# Reshaping a minibinder's interface with peptide deformylase

The binder covered a mixed surface of helices, strands and loops on peptide deformylase from *Shouchella clausii*, where acidic side chains lay among nonpolar patches. The 76-residue minibinder paired its first strand with the target's backbone, rested its next two strands against the surface, and made further backbone hydrogen bonds through its C-terminal tail.

Target sequence: MITMDDIVREGNPILRKVAEPVELPLTDEDKQTLVDMLEFIKNSQDPEIAEKYGLRPGVGLAAPQIGISKRLFAIHATDENGNLYSMGIANPKVVSHSVETNELENGEGCLSVDRDVPGLVPRRARLTITGVDHEGNDVRMRLRGYIAIVFQHELDHLDGIMFYDRIEGLEDPFKKPLPGFAL

Starting binder: GKRIRGEKFIDVFDENGKKLVGIHAFFLADGRVRLAFYGSGIIVIISADEYKELLELLEKIDADPRYKVKIHRPAL

All structures and binding effects described here were computed, and none was tested experimentally. Each round compared one change with the current lead, the best design up to that point.

## Round 1: p.Ala29Leu

The loop change p.Ala29Leu was predicted to be harmless, but offered no gain and was not kept. Leucine still touched the target's Glu80, although alanine's backbone hydrogen bond to that residue disappeared.

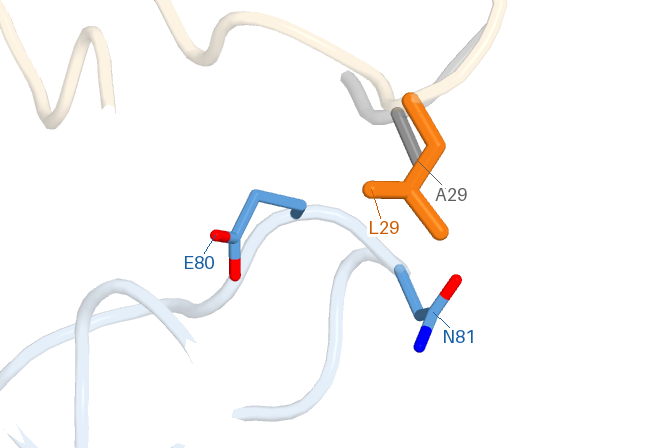
The p.Ala29Leu change, with the old side chain in gray, the new one in orange, and target Glu80 and Asn81 in blue. Only one of the repeated predictions is pictured each time, with dashes for its possible hydrogen bonds; the text counts only contacts that most of the models share.

## Round 2: p.Ile4Glu

Predicted affinity held steady with p.Ile4Glu in the first strand. Isoleucine had rested against target Asn102, Tyr146 and Ile149. Glutamate kept the latter two contacts, reached Gly145 and hydrogen-bonded to Asn102, but the like charge of nearby target Glu80 may have offset any benefit. Isoleucine stayed.

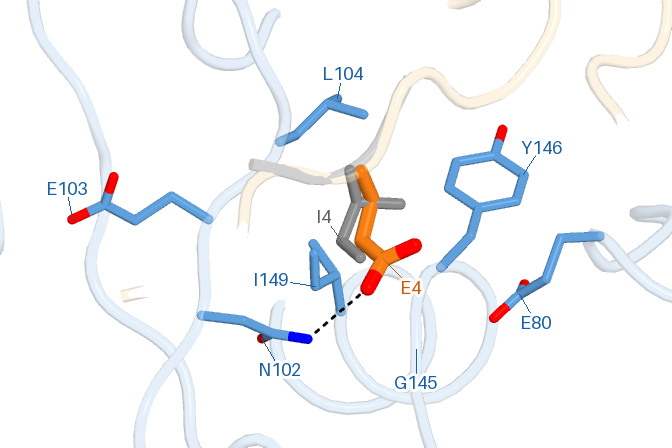
The p.Ile4Glu change among target Glu80, Asn102, Tyr146 and Ile149.

## Round 3: p.Ile4Asn

The p.Ile4Asn variant tied with the current lead and was set aside. Asparagine hydrogen-bonded to target Glu80 and still met Tyr146, but gave up packing against Asn102 and Ile149, apparently an even trade.

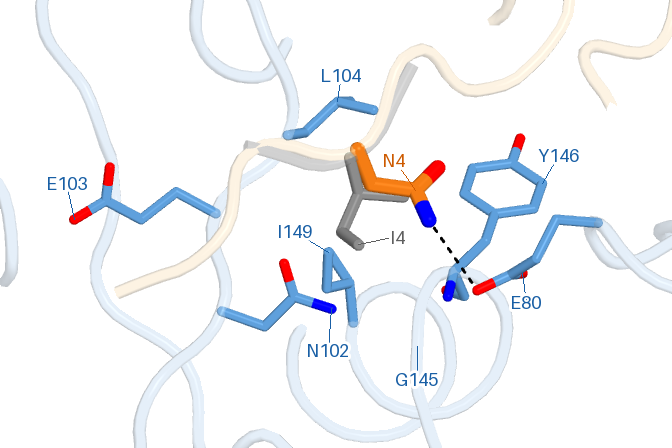
The p.Ile4Asn change near target Glu80, Asn102 and Tyr146.

## Round 4: p.Glu7His

In the second strand, p.Glu7His was neutral by the score and was not adopted. Histidine still leaned on target Tyr146, but exchanged glutamate's hydrogen bond to that residue for one to the backbone of Thr78. Binder Phe9 also lost contact with target Gln45.

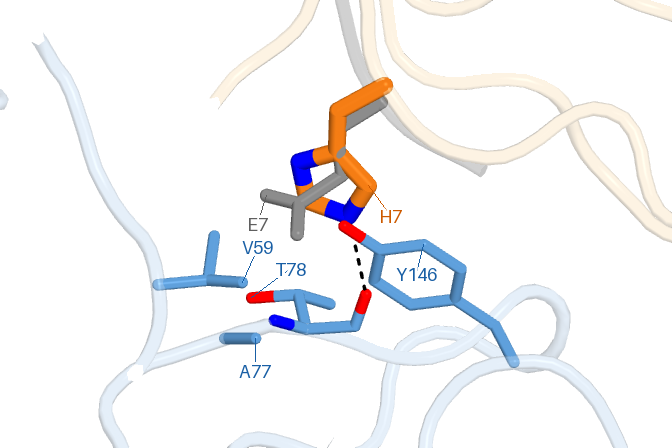
The p.Glu7His change beside target Thr78 and Tyr146.

## Round 5: p.Ile4Phe

Predicted affinity rose sharply with p.Ile4Phe, and this variant became the current lead. Phenylalanine preserved the backbone hydrogen bonds to target Glu103 and Glu105 and the packing against Asn102, Tyr146 and Ile149, while also reaching Glu80 and Gly145. A flat ring plausibly fitted this patch better, since glycine leaves room for a close approach to the target's backbone.

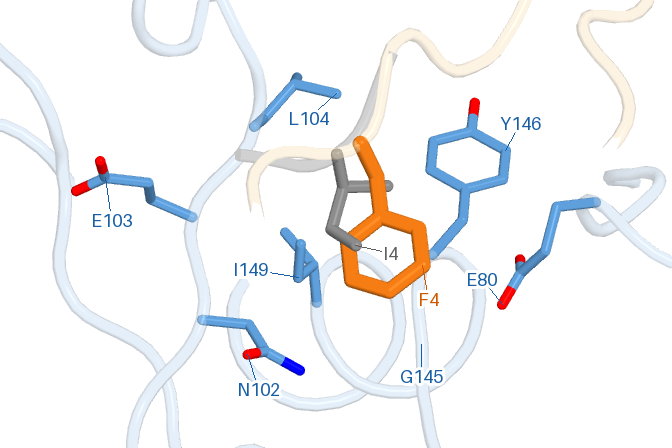
The p.Ile4Phe change among target Glu80, Asn102, Gly145, Tyr146 and Ile149.

## Round 6: p.Asp11Trp

The second-strand change p.Asp11Trp gave a better predicted binder and was carried forward alongside Phe4. Aspartate had only grazed target Pro47, whereas tryptophan spread across Gln45, Asp46, Pro47, Ala50 and Pro57. Binder Phe13 also came into contact with Pro47. Proline and alanine offer nonpolar surfaces that suit an indole ring, and removing a negative charge near target Asp46 may have helped too.

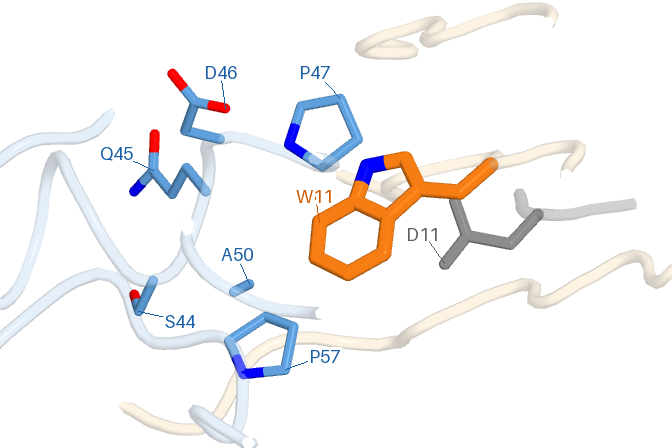
The p.Asp11Trp change with target Gln45, Asp46, Pro47, Ala50 and Pro57.

## Round 7: p.Glu7Asp

Shortening a side chain with p.Glu7Asp left predicted affinity about level, so glutamate remained. Aspartate held the hydrogen bond to target Tyr146, but lost the one to Thr78's backbone and the packing against Ala77 and Tyr146. Those contacts may have mattered little, or shifts around binder Phe26 may have compensated.

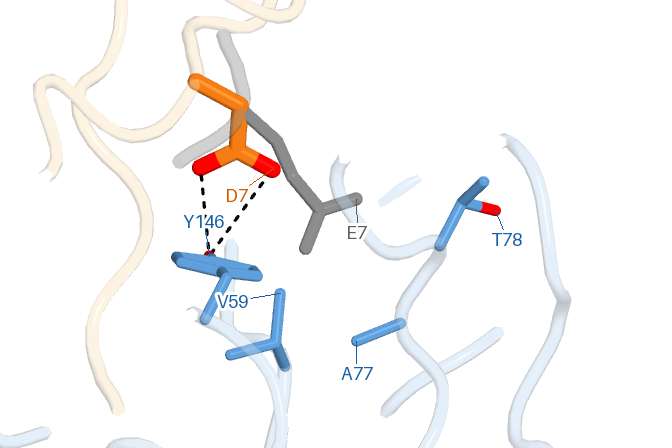
The p.Glu7Asp change near target Ala77, Thr78 and Tyr146.

## Round 8: p.Ala75Val

In the tail, p.Ala75Val was neither superior nor inferior by the score. Valine retained the backbone hydrogen bonds to target Pro57 and Val59 and the contacts with Cys110 and Leu111, and added one with Gly109. The extra bulk seemed to fit without contributing, and alanine stayed.

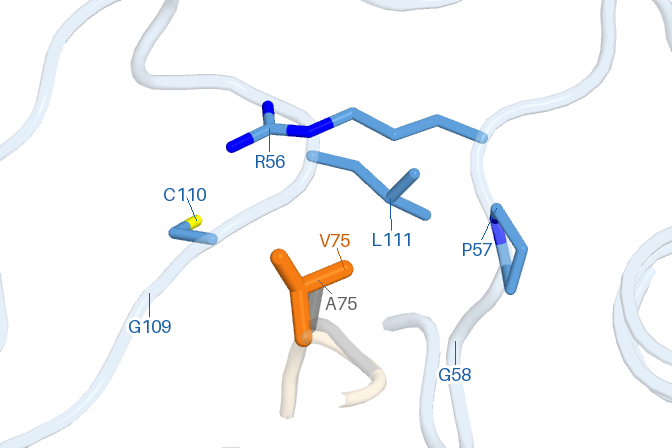
The p.Ala75Val change beside target Gly109, Cys110 and Leu111.

## Round 9: p.Leu76Ile

At the C-terminus, p.Leu76Ile produced an equivalent predicted binder and was not kept. Both isomers nestled against target Leu104, Glu108, Val150 and His153. Isoleucine gained contact with Val59 but lost a backbone hydrogen bond to Gly60.

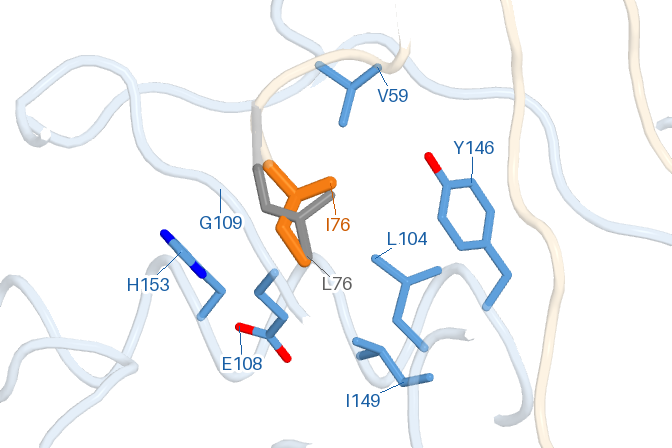
The p.Leu76Ile change among target Val59, Leu104, Glu108 and His153.

## Round 10: p.Phe9Glu

With p.Phe9Glu in the second strand, predicted affinity fell steeply, and the current lead stood. Phenylalanine had covered target Gln45 and Pro57, while glutamate touched only Pro57. Other binder residues lost contacts too: Trp11 with Gln45, Phe13 with Pro47, and Tyr38 its hydrogen bond to Asp46. Placing a charge where a ring had been probably carried a desolvation cost and unsettled the surrounding patch.

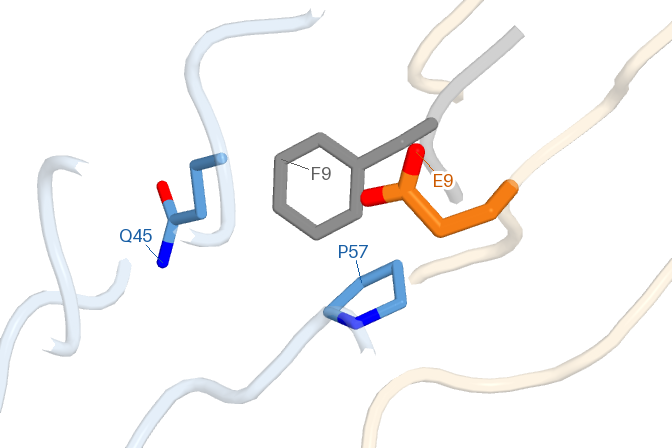
The p.Phe9Glu change next to target Gln45 and Pro57.

## Round 11: p.Phe26Val

The third-strand change p.Phe26Val was predicted to be helpful and joined Phe4 and Trp11 in the current lead. Both side chains touched target Thr78, and binder Phe9 lost its contact with target Pro57, so the contacts did not explain the gain. A smaller aliphatic residue may simply have fitted more easily.

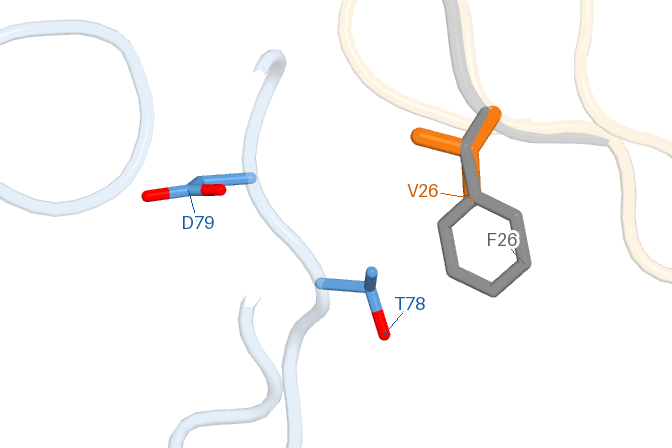
The p.Phe26Val change beside target Thr78 and Asp79.

## Round 12: p.Lys2Arg

Exchanging positive residues through p.Lys2Arg made no appreciable difference by the score, and lysine remained. The hydrogen bonds to target Asn102 and Glu103 persisted. They came from the binder's backbone, which either residue could supply.

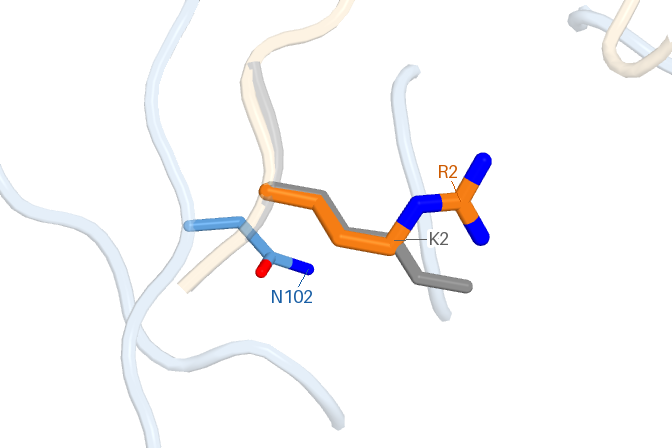
The p.Lys2Arg change next to target Asn102.

## Round 13: p.Val26Leu

Predicted affinity hardly moved with p.Val26Leu, so valine was retained. Leucine met target Thr78 just as valine had, consistent with this position preferring an aliphatic side chain to a phenyl ring without demanding an exact size.

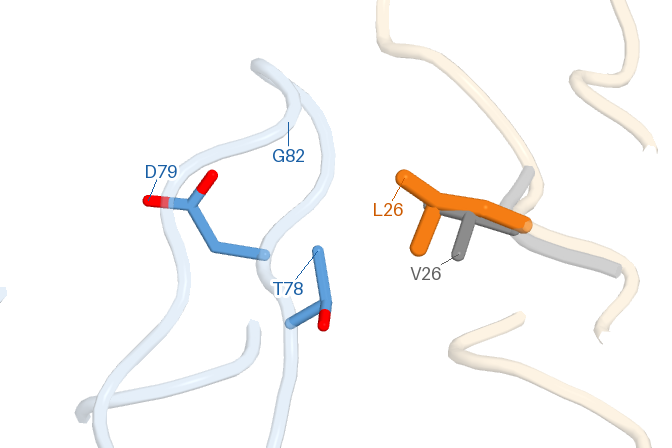
The p.Val26Leu change near target Thr78, Asp79 and Gly82.

## Round 14: p.Phe4His

The p.Phe4His variant matched the current lead by the score but did not replace it. Like phenylalanine, histidine lay against target Asn102, Gly145 and Tyr146. It also touched Ile149 and hydrogen-bonded to Glu80 and Asn102. Since glutamate and asparagine had only matched isoleucine, a flat ring seemed more important here than polarity or hydrophobicity alone.

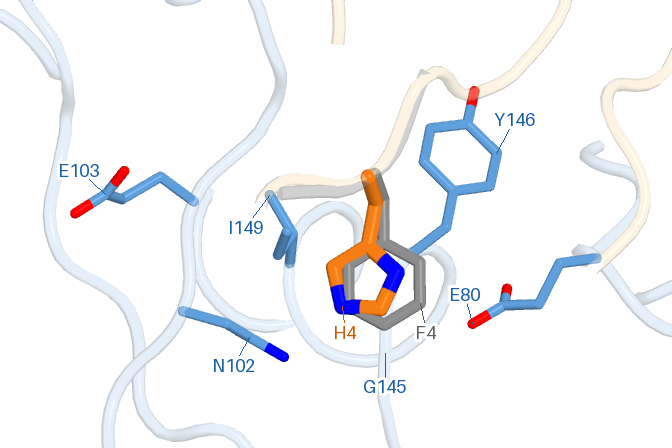
The p.Phe4His change among target Glu80, Asn102, Gly145 and Tyr146.

## Round 15: p.Lys2Tyr

Introducing a ring with p.Lys2Tyr was predicted to be harmless, though not helpful, and lysine stayed. Backbone pairing with target Glu103 survived, while the hydrogen bond to Asn102 was lost. Again the side chain appeared to matter little.

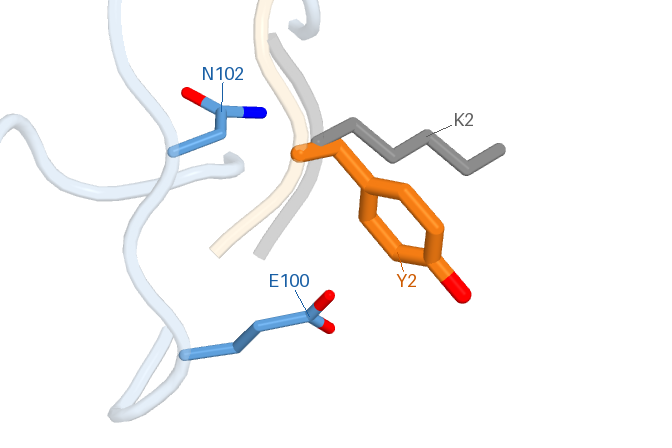
The p.Lys2Tyr change beside target Glu100 and Asn102.

## Round 16: p.Ala75Ser

A comparable predicted binder resulted from p.Ala75Ser, which was not carried forward. Serine kept alanine's contacts and added a hydrogen bond to target Arg56. Such a bond replaces bonds to water, which may explain the lack of a net gain.

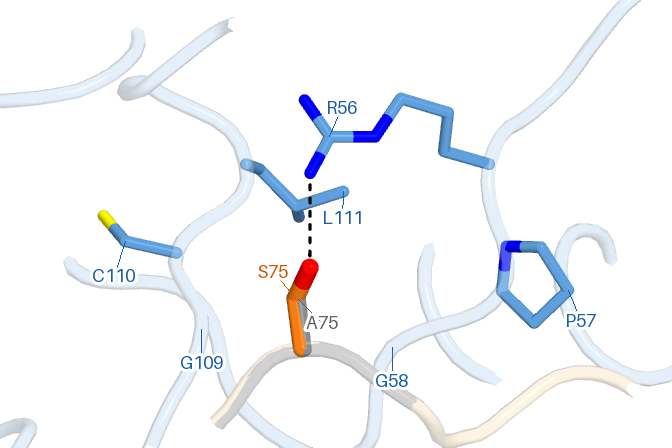
The p.Ala75Ser change with target Arg56, Cys110 and Leu111.

## Round 17: p.Leu76Gln

The p.Leu76Gln change left predicted affinity essentially unaltered, and leucine remained. Glutamine lost contact with target Val150 but kept Leu104, Glu108 and His153. An additional hydrogen bond to the backbone of Gly109 perhaps balanced the reduced packing.

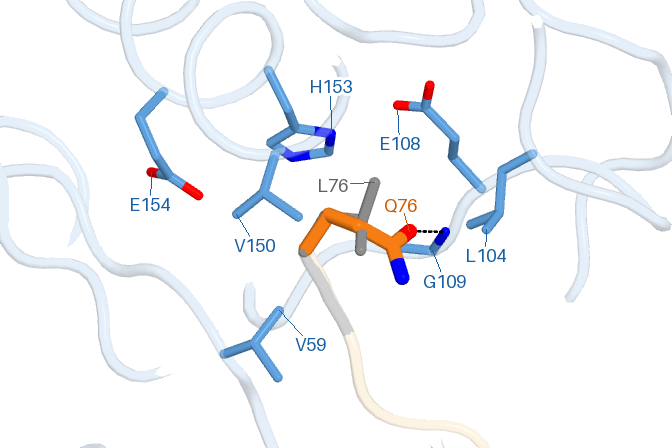
The p.Leu76Gln change among target Leu104, Gly109, Val150 and His153.

## Round 18: p.Arg3Ala

Trimming a side chain with p.Arg3Ala was neutral by the score, so the current lead stood. Arginine had formed a salt bridge with target Glu103, whereas alanine only brushed Glu103 and Glu105. The charge pair apparently contributed little.

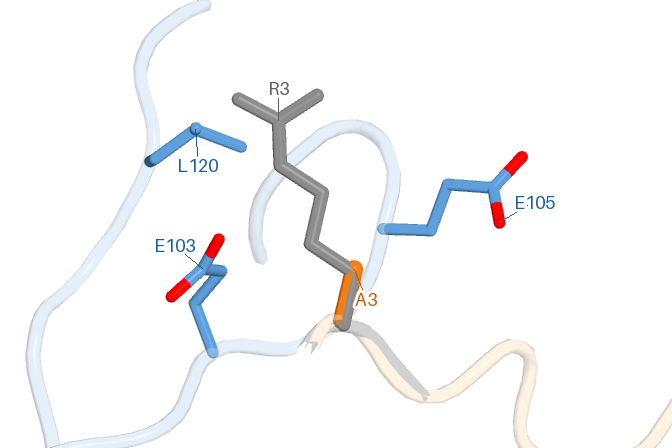
The p.Arg3Ala change near target Glu103, Glu105 and Leu120.

## The final design and what the predictions favored

The best design combined p.Ile4Phe, p.Asp11Trp and p.Phe26Val. It was a far better predicted binder than the starting design, and its interface was modeled with confidence.

Final binder: GKRFRGEKFIWVFDENGKKLVGIHAVFLADGRVRLAFYGSGIIVIISADEYKELLELLEKIDADPRYKVKIHRPAL

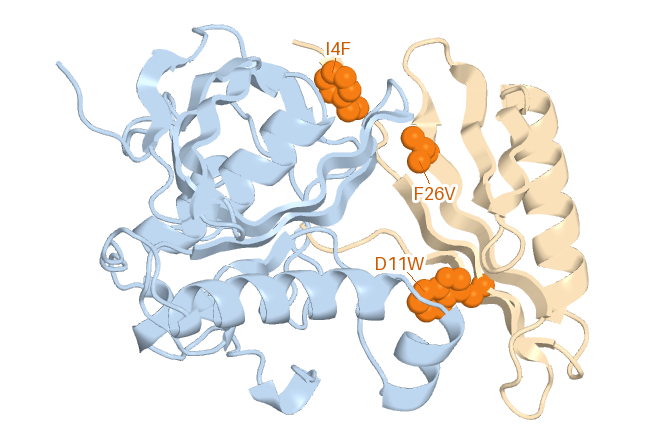
The whole final complex, with the target in pale blue, the binder in pale orange, and side chains that differ from the start as orange spheres.

Above all, the predictions favored aromatic side chains at binder positions 4, 9 and 11. Position 4 did best with phenylalanine or histidine against target Asn102, Gly145 and Tyr146. Phe9 and Trp11 together covered the target's Gln45, Pro47, Ala50 and Pro57, and the acidic alternatives tried at those two positions were inferior by the score, greatly so at position 9. Beside target Thr78, position 26 favored valine or leucine.

The first strand and the tail held the target through backbone hydrogen bonds. Within them, positions 2 and 3 tolerated quite different side chains, position 75 accepted alanine, valine or serine, and position 76 accepted leucine, isoleucine or glutamine. Extra side-chain hydrogen bonds brought no clear predicted gain. The models thus favored preserving the backbone pairing and the aromatic contacts, while avoiding acidic residues at positions 9 and 11 and a bulky phenyl ring at position 26.